Reading substitutions in a minibinder against a PemK/MazF toxin

The target is a PemK/MazF family toxin from a type II toxin-antitoxin system of an unclassified Sphingomonas. The sequence shown may be just one domain of the protein.

Target sequence: MIVVGVSKRAAAQKPRPFLVVQSDVFSDHATISLCPLTSVMSDTNLFRVSLEASPETGLDRDSEIQVDKLETLDRNEIVKIIGTIPITTMTRVDDALRRWLEL

The site combines helical target residues (M90, T91, D94, L97, R98, W100, L101), strand residues (S33, T72) and loop residues (V21, Q22, S23, V25, F26, L70, E102, L103). An 81-residue minibinder faces it, mainly through helices 2, 3 and 4.

Starting binder: HRELTPEEVVAIARRALPEDLLEYVRALEREARKGTLTEQAFQRMALVMAVQILQQYPPDSPEARAARRFLRELREAYRAS

Predicted structure:
């Protein structure tokens, strides 16, 4: 699930896209773990996963999922849900997470 | 490497994690057994929990030590399988 959120930690409070990696198994969970997305491409980061703009993702630009920048937002910091990702992309996120954690 | 079963992950959690974090991992296991959570999602959410603890607690805290032990034991079990 891809969402637009506004981090209370960000000085500019600018809306940005995130991939949700932990949420909603338990409906009363107050915080959500997410990986931020960036449209600034890097070929050299082992912990980034490419993601195409599409109607399914809800993204306007091709992006990279920054797995090593995982962060949390409160549920009230989520503005809206904009799309989903393919299961193959989520598998690559899982692989990147394991690389980051040296599993 | 192959993924550990939810049961294997819970066994590690029981050894490494304090009760509230253990209960979270056990709740994830119940959802995986029901089929409402895939085993890949179970694995991801257990790892994300450990990362959240490391990000939110001081490095020398009991919580951070427990999260590091949990990850270390996962590595050992993963390599042994």
């Amino acid at each position: 699930m891809i969402v637009v959120g506004v981090s209370k930690r960000a000085a500019a409070q600018k809306p940005r896209p995130f991939l949700v990696v932990q949420s909603d198994v338990f409906s009363d969970h107050a915080t959500i773990s997410l990986c931020p997305l960036t449209s600034v491409m890097s070929d050299t980061n082992l912990f980034r996963v490419s993601l195409e703009a599409s109607p399914e993702t809800g993204l306007d630009r091709d992006s990279e999922i920054q797995v090593d920048k995982l962060e949390t937002l409160d549920r009230n910091e989520i503005v809206k849900i904009i799309g989903t990702i393919p299961i193959t992309t989520m598998t690559r996120v899982d692989d990147a997470l394991r690389r980051w954690l040296e599993l | 490497h192959r993924e550990l079963t939810p049961e294997e992950v819970v066994a590690i959690a029981r050894r490494a994690l304090p009760e509230d974090l253990l209960e979270y991992v056990r709740a994830l296991e119940r959802e995986a057994r029901k089929g409402t959570l895939t085993e890949q999602a179970f694995q991801r959410m257990a790892l994300v929990m450990a990362v959240q603890i490391l990000q939110q607690y001081p490095p020398d805290s009991p919580e951070a030590r427990a999260a590091r032990r949990f990850l270390r034991e996962l590595r050992e079990a993963y390599r042994a399988s």

Nothing here is measured in a laboratory: every structure and outcome is a computed prediction. Each variant is built on the best design so far, called the template, and compared with it. Residues belong to the binder unless marked as the target's.

1. Problem: How does M45Q, in helix 3, compare with the starting design? Solution: It ranks better and becomes the template. M45 rests against target Q22 and V25, whereas the more polar Q45 keeps only Q22. Y24 also loses its packing with target F26. These losses do not explain the gain, though methionine may be a poor match for this partly polar loop.

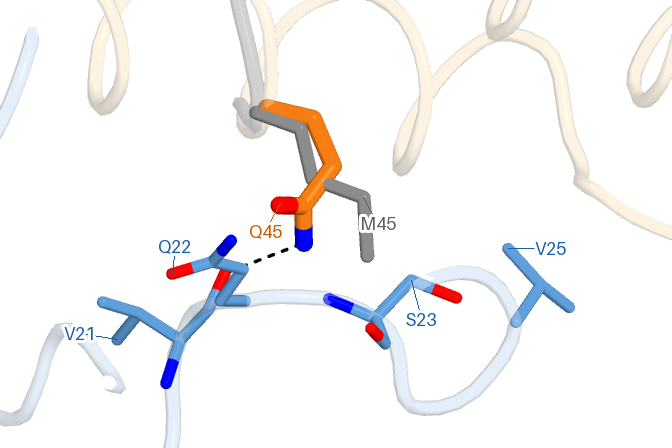
M45Q beside target V21, Q22, S23 and V25, with the old side chain gray, the new one orange and target residues blue, as in all close-ups. In every panel, a dashed line is a polar contact in that particular model; a bond that most other predictions lack is treated as absent in the text.

2. Problem: What follows from Y24F, which removes a hydroxyl from helix 2? Solution: The variant ranks worse. Y24 grazes target Q22, while F24 makes no lasting contact. E31 gains packing with target V25 and Q45 with target F26, without making up the difference. The hydroxyl may help seat the ring near the polar glutamine.

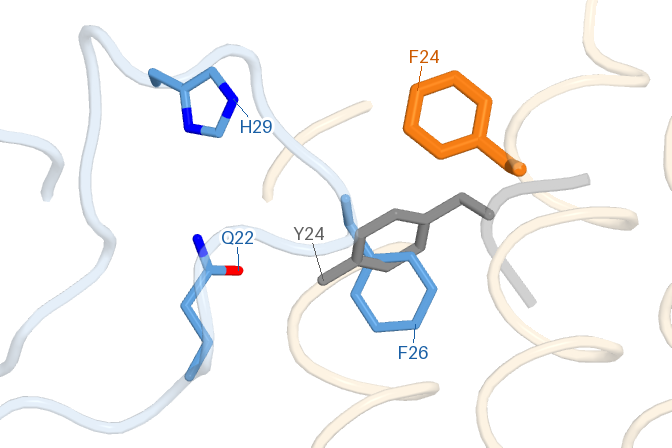
Y24F with target Q22, F26 and H29.

3. Problem: L28F/R44H/L74F alters helices 2, 3 and 4. How does it fare? Solution: It underperforms by a wide margin in silico, and the binder cannot be placed reliably. In the template, R44 lies against target M90 and D94 and forms a salt bridge with the latter, L74 skims target L103, and L28 has no stable contact. Histidine is shorter than arginine and mostly uncharged, so a lost bridge is a plausible cause, but either phenylalanine could contribute.

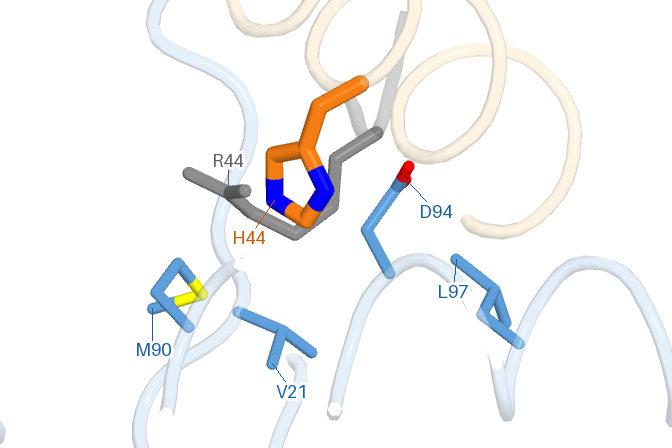
R44H near target V21, M90, D94 and L97.

4. Problem: What is the effect of E31Q/R44Q/R79M, spread over the same helices? Solution: It is computed to be strongly unfavorable, with no dependable binding arrangement. In this template E31 has no persistent contact and R79 only brushes target E102, so R44 has the most to lose. Neutral glutamine cannot replace its salt bridge to target D94, although the substitution is not tested alone.

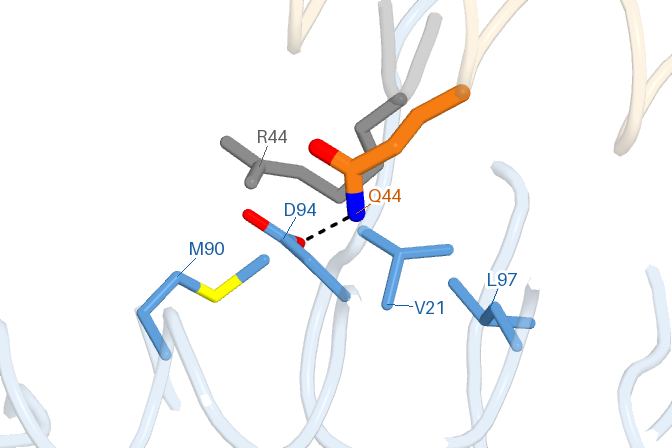
R44Q near target V21, M90, D94 and L97.

5. Problem: L28V shortens a hydrophobic side chain in helix 2. Where does it rank? Solution: It ranks worse. V28 meets target F26, which L28 does not consistently do here, and both E31 and L37 gain packing with target V25. The added contacts leave the decline unexplained. Valine's lower helix propensity is one possible cost.

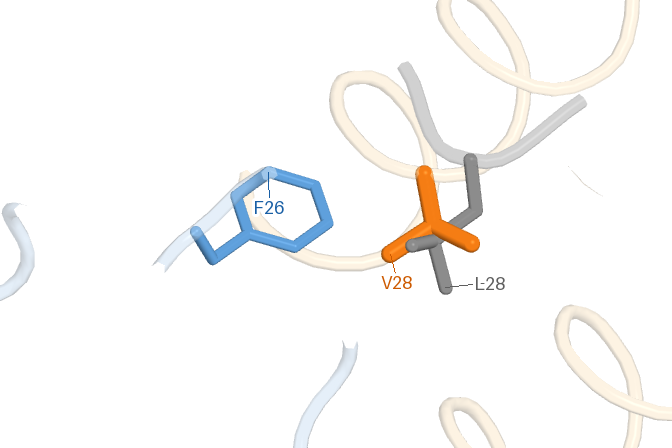
L28V and target F26.

6. Problem: How does L28E/T36N/R44N, touching helix 2, a loop and helix 3, compare? Solution: This variant ranks far worse, and its position on the target is uncertain. Neither L28 nor T36 holds a regular contact in the template, while R44 engages target M90 and D94. Asparagine lacks both the reach and the charge of arginine. Suspicion of position 44 grows, but the other substitutions are not cleared.

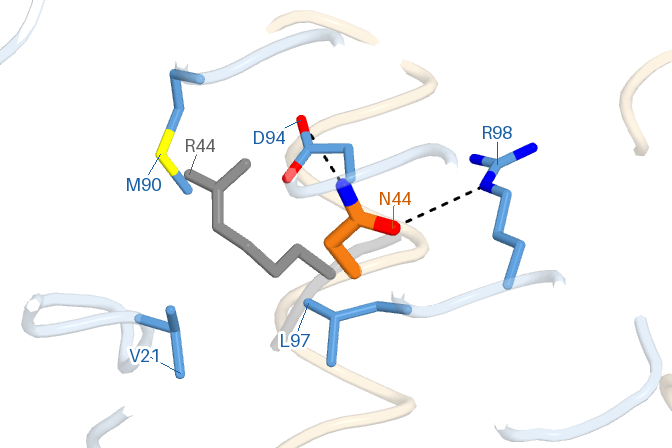
R44N among target V21, M90, D94, L97 and R98.

7. Problem: What does Q45E/L47F do in helix 3? Solution: The pair is computed to be highly unfavorable. E45 keeps target Q22 and adds packing and hydrogen bonds with target S23, including its backbone. F47 retains the leucine's partners, target L97, L101 and L103, and also reaches target R98. Y24 and E31 gain packing with target F26 and V25, respectively, but V48 loses target V21. The ring may disturb the fit of helix 3, though this variant cannot separate that from the new charge.

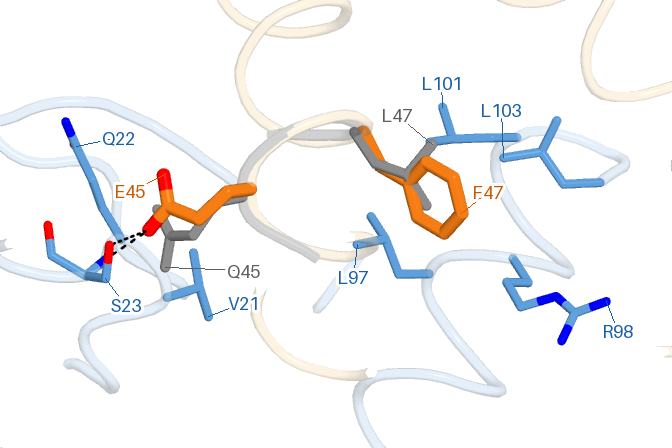
L47F and Q45E with target V21, Q22, S23, L97, R98, L101 and L103.

8. Problem: Q40L/Q43Y/L71D changes helices 3 and 4. What results? Solution: It underperforms severely in silico and yields no trustworthy complex. The original contacts are all light: Q40 with target T91 and D94, Q43 with target R98, and L71 with target L101 and L103. An aspartate beside those leucines could be costly to strip of water, but the blame cannot be assigned to it alone.

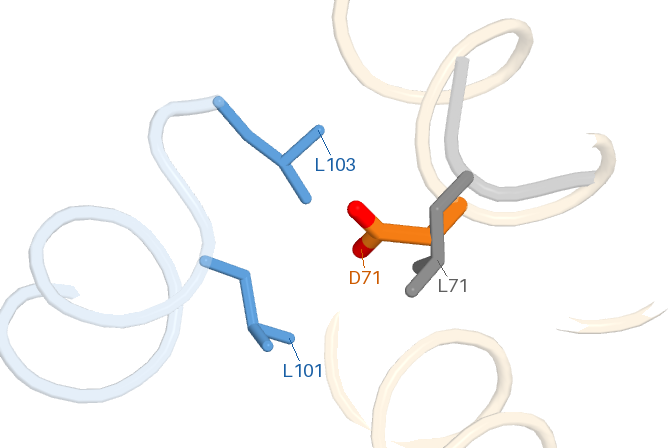
L71D beside target L101 and L103, with the variant laid onto the earlier design's pose.

9. Problem: How does L47F fare by itself? Solution: It ranks far worse. F47 again adds target R98 to L97, L101 and L103, and Y78 also gains target R98. Meanwhile R75 loses its hydrogen bond to the backbone of target E102. This substitution is enough for a large decline without Q45E, suggesting that the target's leucine cluster accommodates another leucine more readily than a broad, rigid ring.

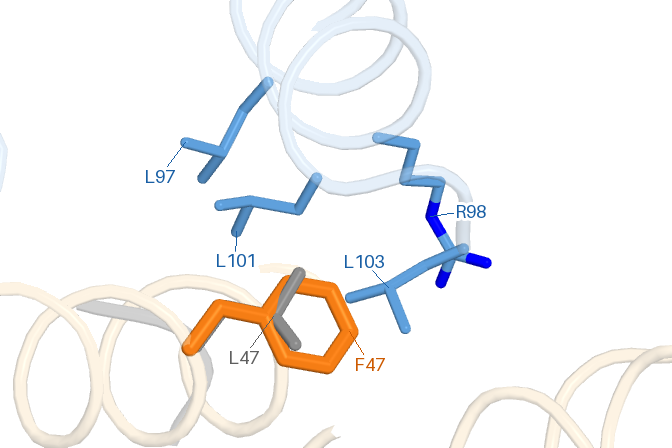
L47F against target L97, R98, L101 and L103.

10. Problem: What comes of Q52N/Y78R, in helices 3 and 4? Solution: The variant outperforms the template in silico and replaces it. The shorter N52 preserves the hydrogen bond to target S33. R78 keeps the tyrosine's packing with target L103, despite bringing a like charge near target R98. Y24 regains target F26. The contacts do not reveal which substitution supplies the benefit.

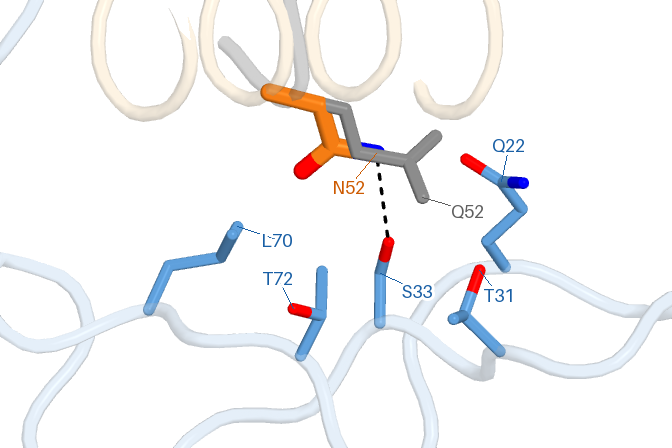
Q52N with target Q22, T31, S33, L70 and T72.

11. Problem: R69E reverses a charge in helix 4. Does the ranking move? Solution: It is essentially unchanged, and the template stays. Neither side chain engages the target in a sustained way, which probably explains the tolerance. V48 loses its packing with target V21 at no evident cost.

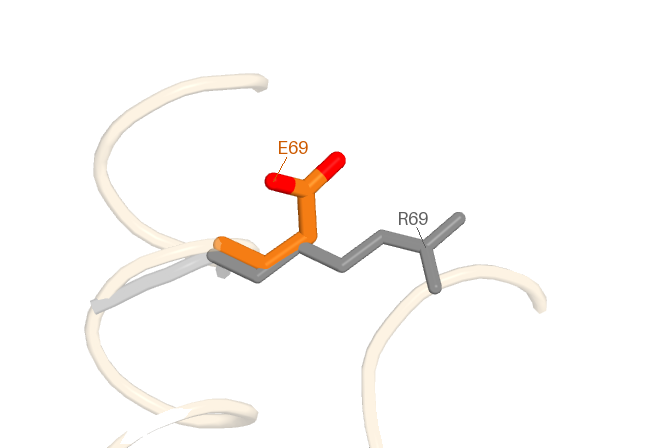
R69E, with no target residue close enough to draw.

12. Problem: How does E3L/L28R/V48M, spanning the opening loop and helices 2 and 3, perform? Solution: It is computed to be very unfavorable, and no convincing placement emerges. In the template, E3 forms a salt bridge with target R98, L28 now lies against target F26, and V48 nestles among target V21, Q22 and L70. The variant removes the acid, puts a charge by the aromatic ring and lengthens a compact side chain. Any of these could be responsible.

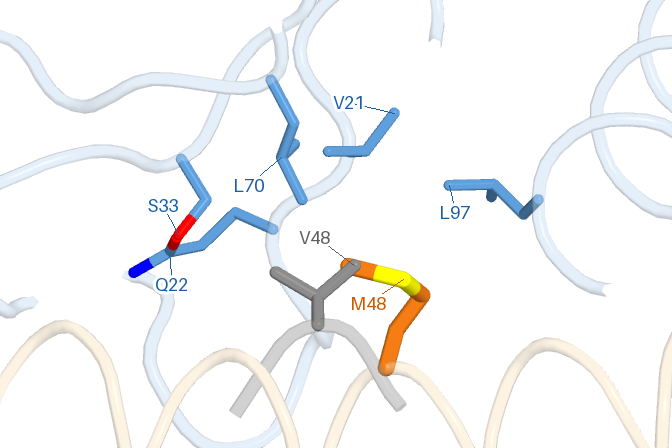
V48M with target V21, Q22, S33, L70 and L97.

13. Problem: What happens with V51P/R75S, in helices 3 and 4? Solution: The variant ranks far worse. P51 keeps target W100 and L101 and adds L70, but proline lacks the backbone NH that a helix needs. S75 still hydrogen-bonds to the backbone of target E102, yet gives up arginine's bond to the backbone of target L101 and its packing with target E102 and L103. Y24, L37 and R44 gain packing with target H29, V25 and L97, respectively. Helix distortion, a weaker hold on the target's tail, or both may outweigh these gains.

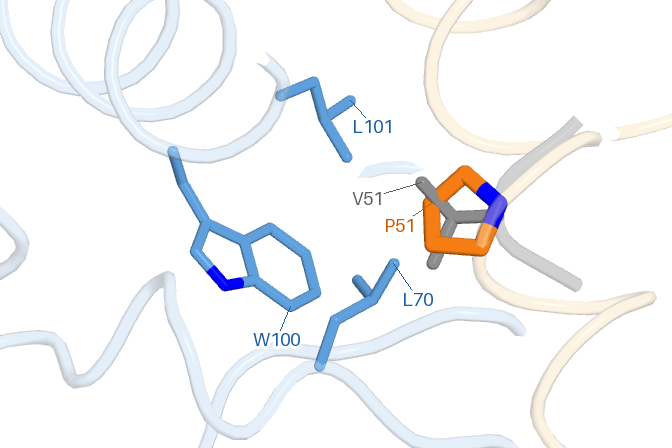
V51P beside target L70, W100 and L101.

14. Problem: How does A32V, in helix 2, compare? Solution: It is computed to be neutral and is not carried forward. Neither alanine nor valine makes lasting contact with the target, so the extra bulk apparently has little to help or hinder.

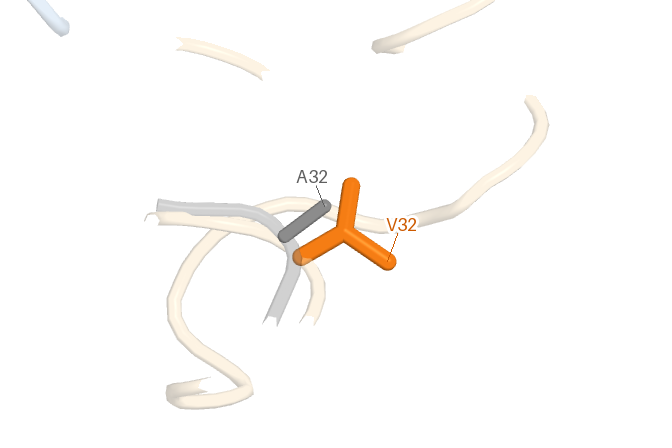
A32V, with no target residue near enough to show.

15. Problem: Y24L/R78F places hydrophobic residues in helices 2 and 4. What is the outcome? Solution: It underperforms in silico. In this template Y24 hydrogen-bonds to target Q22 and rests on target F26, and L24 does neither. F78 removes the like-charge pairing and lies against target R98 and L103. Q45 gains a bond to the backbone of target V21, but A27 loses target F26 and V48 loses target V21 and L70. Together with Y24F, this suggests that tyrosine suits position 24, although R78F may share the cost.

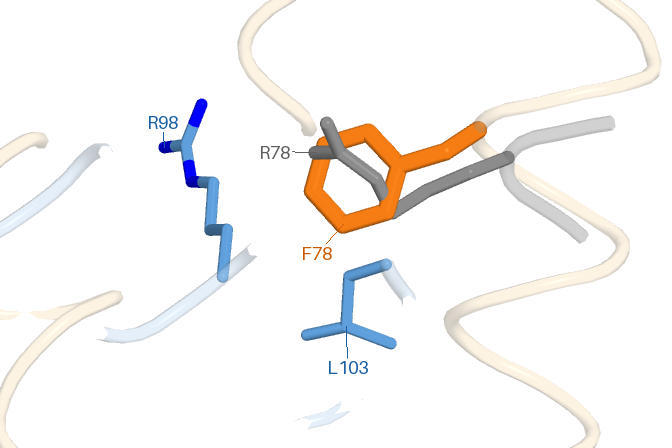
R78F with target R98 and L103.

16. Problem: Where does A50V/A66G/R69E, in helices 3 and 4, rank? Solution: It ranks better and becomes the template. None of these positions holds a contact with the target before or after. Elsewhere, Q45 gains a hydrogen bond to the backbone of target V21, and L71 settles against target L103. The effect is presumably indirect, perhaps through the seating of the helices. Because R69E alone is neutral, the gain probably involves A50V or A66G.

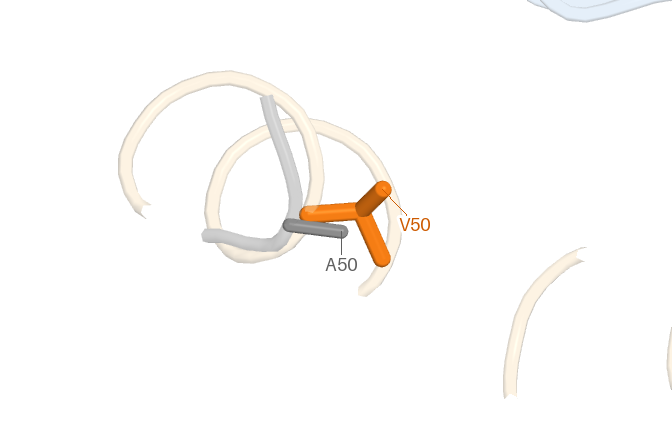
A50V, with no target residue within drawing range.

17. Problem: What does trimming helix 3 with Q45A do? Solution: The variant ranks about level, so Q45 stays. Glutamine hydrogen-bonds to the backbones of target V21 and S23 and leans on target Q22 and S23, while alanine merely grazes S23. Those bonds appear to bring little net benefit. The earlier gain from M45Q may therefore owe more to removing methionine than to adding glutamine.

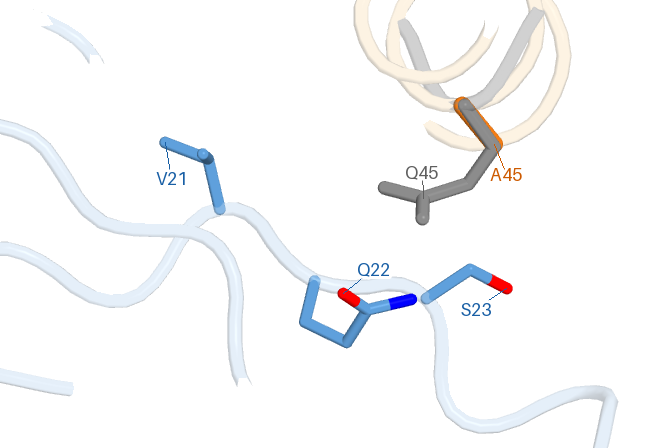
Q45A near target V21, Q22 and S23.

18. Problem: How does R44E/V48M/R78K, in helices 3 and 4, fare? Solution: It is computed to be sharply unfavorable, and the binder shifts on the target. E44 trades the salt bridge for a like charge near target D94 and loses target M90. M48 spreads from target V21 to Q22, S23 and M90. K78 remains near target R98 but loses target L103. Y24 and Q45 find new partners along the target's loop, while A27 loses target F26, E31 loses target V25 and Q45 loses its bond to target V21. Repulsion and crowding are both plausible, and neither is isolated.

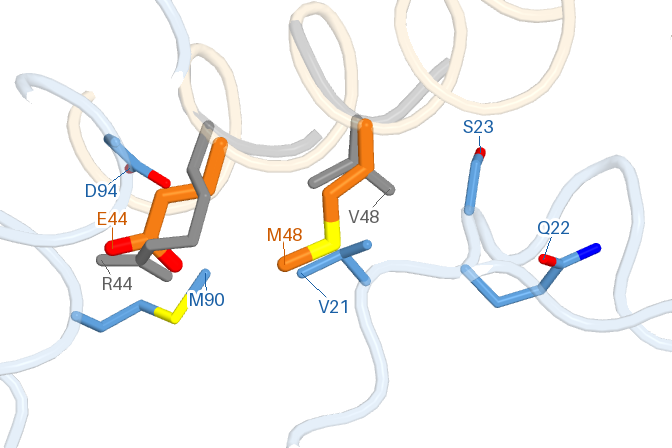
V48M and R44E with target V21, Q22, S23, M90 and D94, with the old binder laid onto the new pose.

19. Problem: What is the effect of A27D/E31F/L71M, in helices 2 and 4? Solution: It ranks far worse. D27 only brushes target F26, against which alanine sits closely. F31 keeps target V25 and adds S23, and M71 retains target L101 and L103. However, R75 loses its bonds to the backbones of target L101 and E102, and R78 loses target L103. A charge beside the aromatic ring and a loosened helix 4 could each contribute.

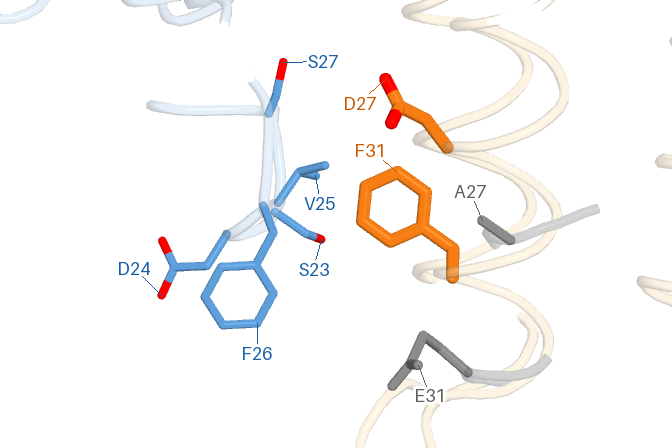
E31F and A27D along target S23, D24, V25, F26 and S27.

The best design overall is variant 16, carrying M45Q/A50V/Q52N/A66G/R69E/Y78R. It ranks far better than the start, and its interface is predicted with confidence.

Final binder: HRELTPEEVVAIARRALPEDLLEYVRALEREARKGTLTEQAFQRQALVMVVNILQQYPPDSPEARGAREFLRELREARRAS

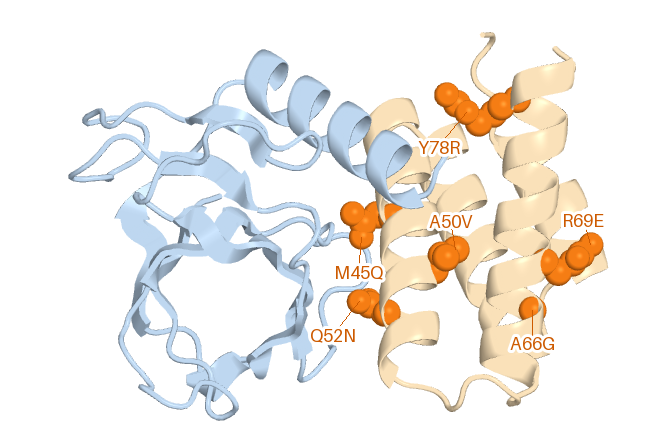
The whole final complex, with the target pale blue, the binder pale orange and side chains that differ from the start as orange spheres.

The predictions favor a helix 3 with moderately sized aliphatic side chains: L47 against target L97, L101 and L103, V48 against target V21, and V51 against target L70, W100 and L101. Beside these, they favor a long positive residue, R44, pairing with target D94. Every variant that replaces it ranks far worse, though always alongside other substitutions. Amides at 52 and 55 supply hydrogen bonds to target S33 and the backbone of target L70, while position 45 accepts glutamine or alanine.

On the flanks, the favored design covers target F26 with Y24, A27 and L28, and target V25 with E31 and L37. It holds the target's tail with hydrophobic L71 and the long side chains of R75 and R78, with R75 bonding to the backbone.

The clearest substitutions to avoid are L47F, Y24F and L28V, each computed to be unfavorable alone. Combined variants also caution against methionine at 48, proline at 51, a short residue at 75 and aspartate at 27 or 71. Extra contacts do not by themselves improve predicted binding, and positions away from the target can still matter.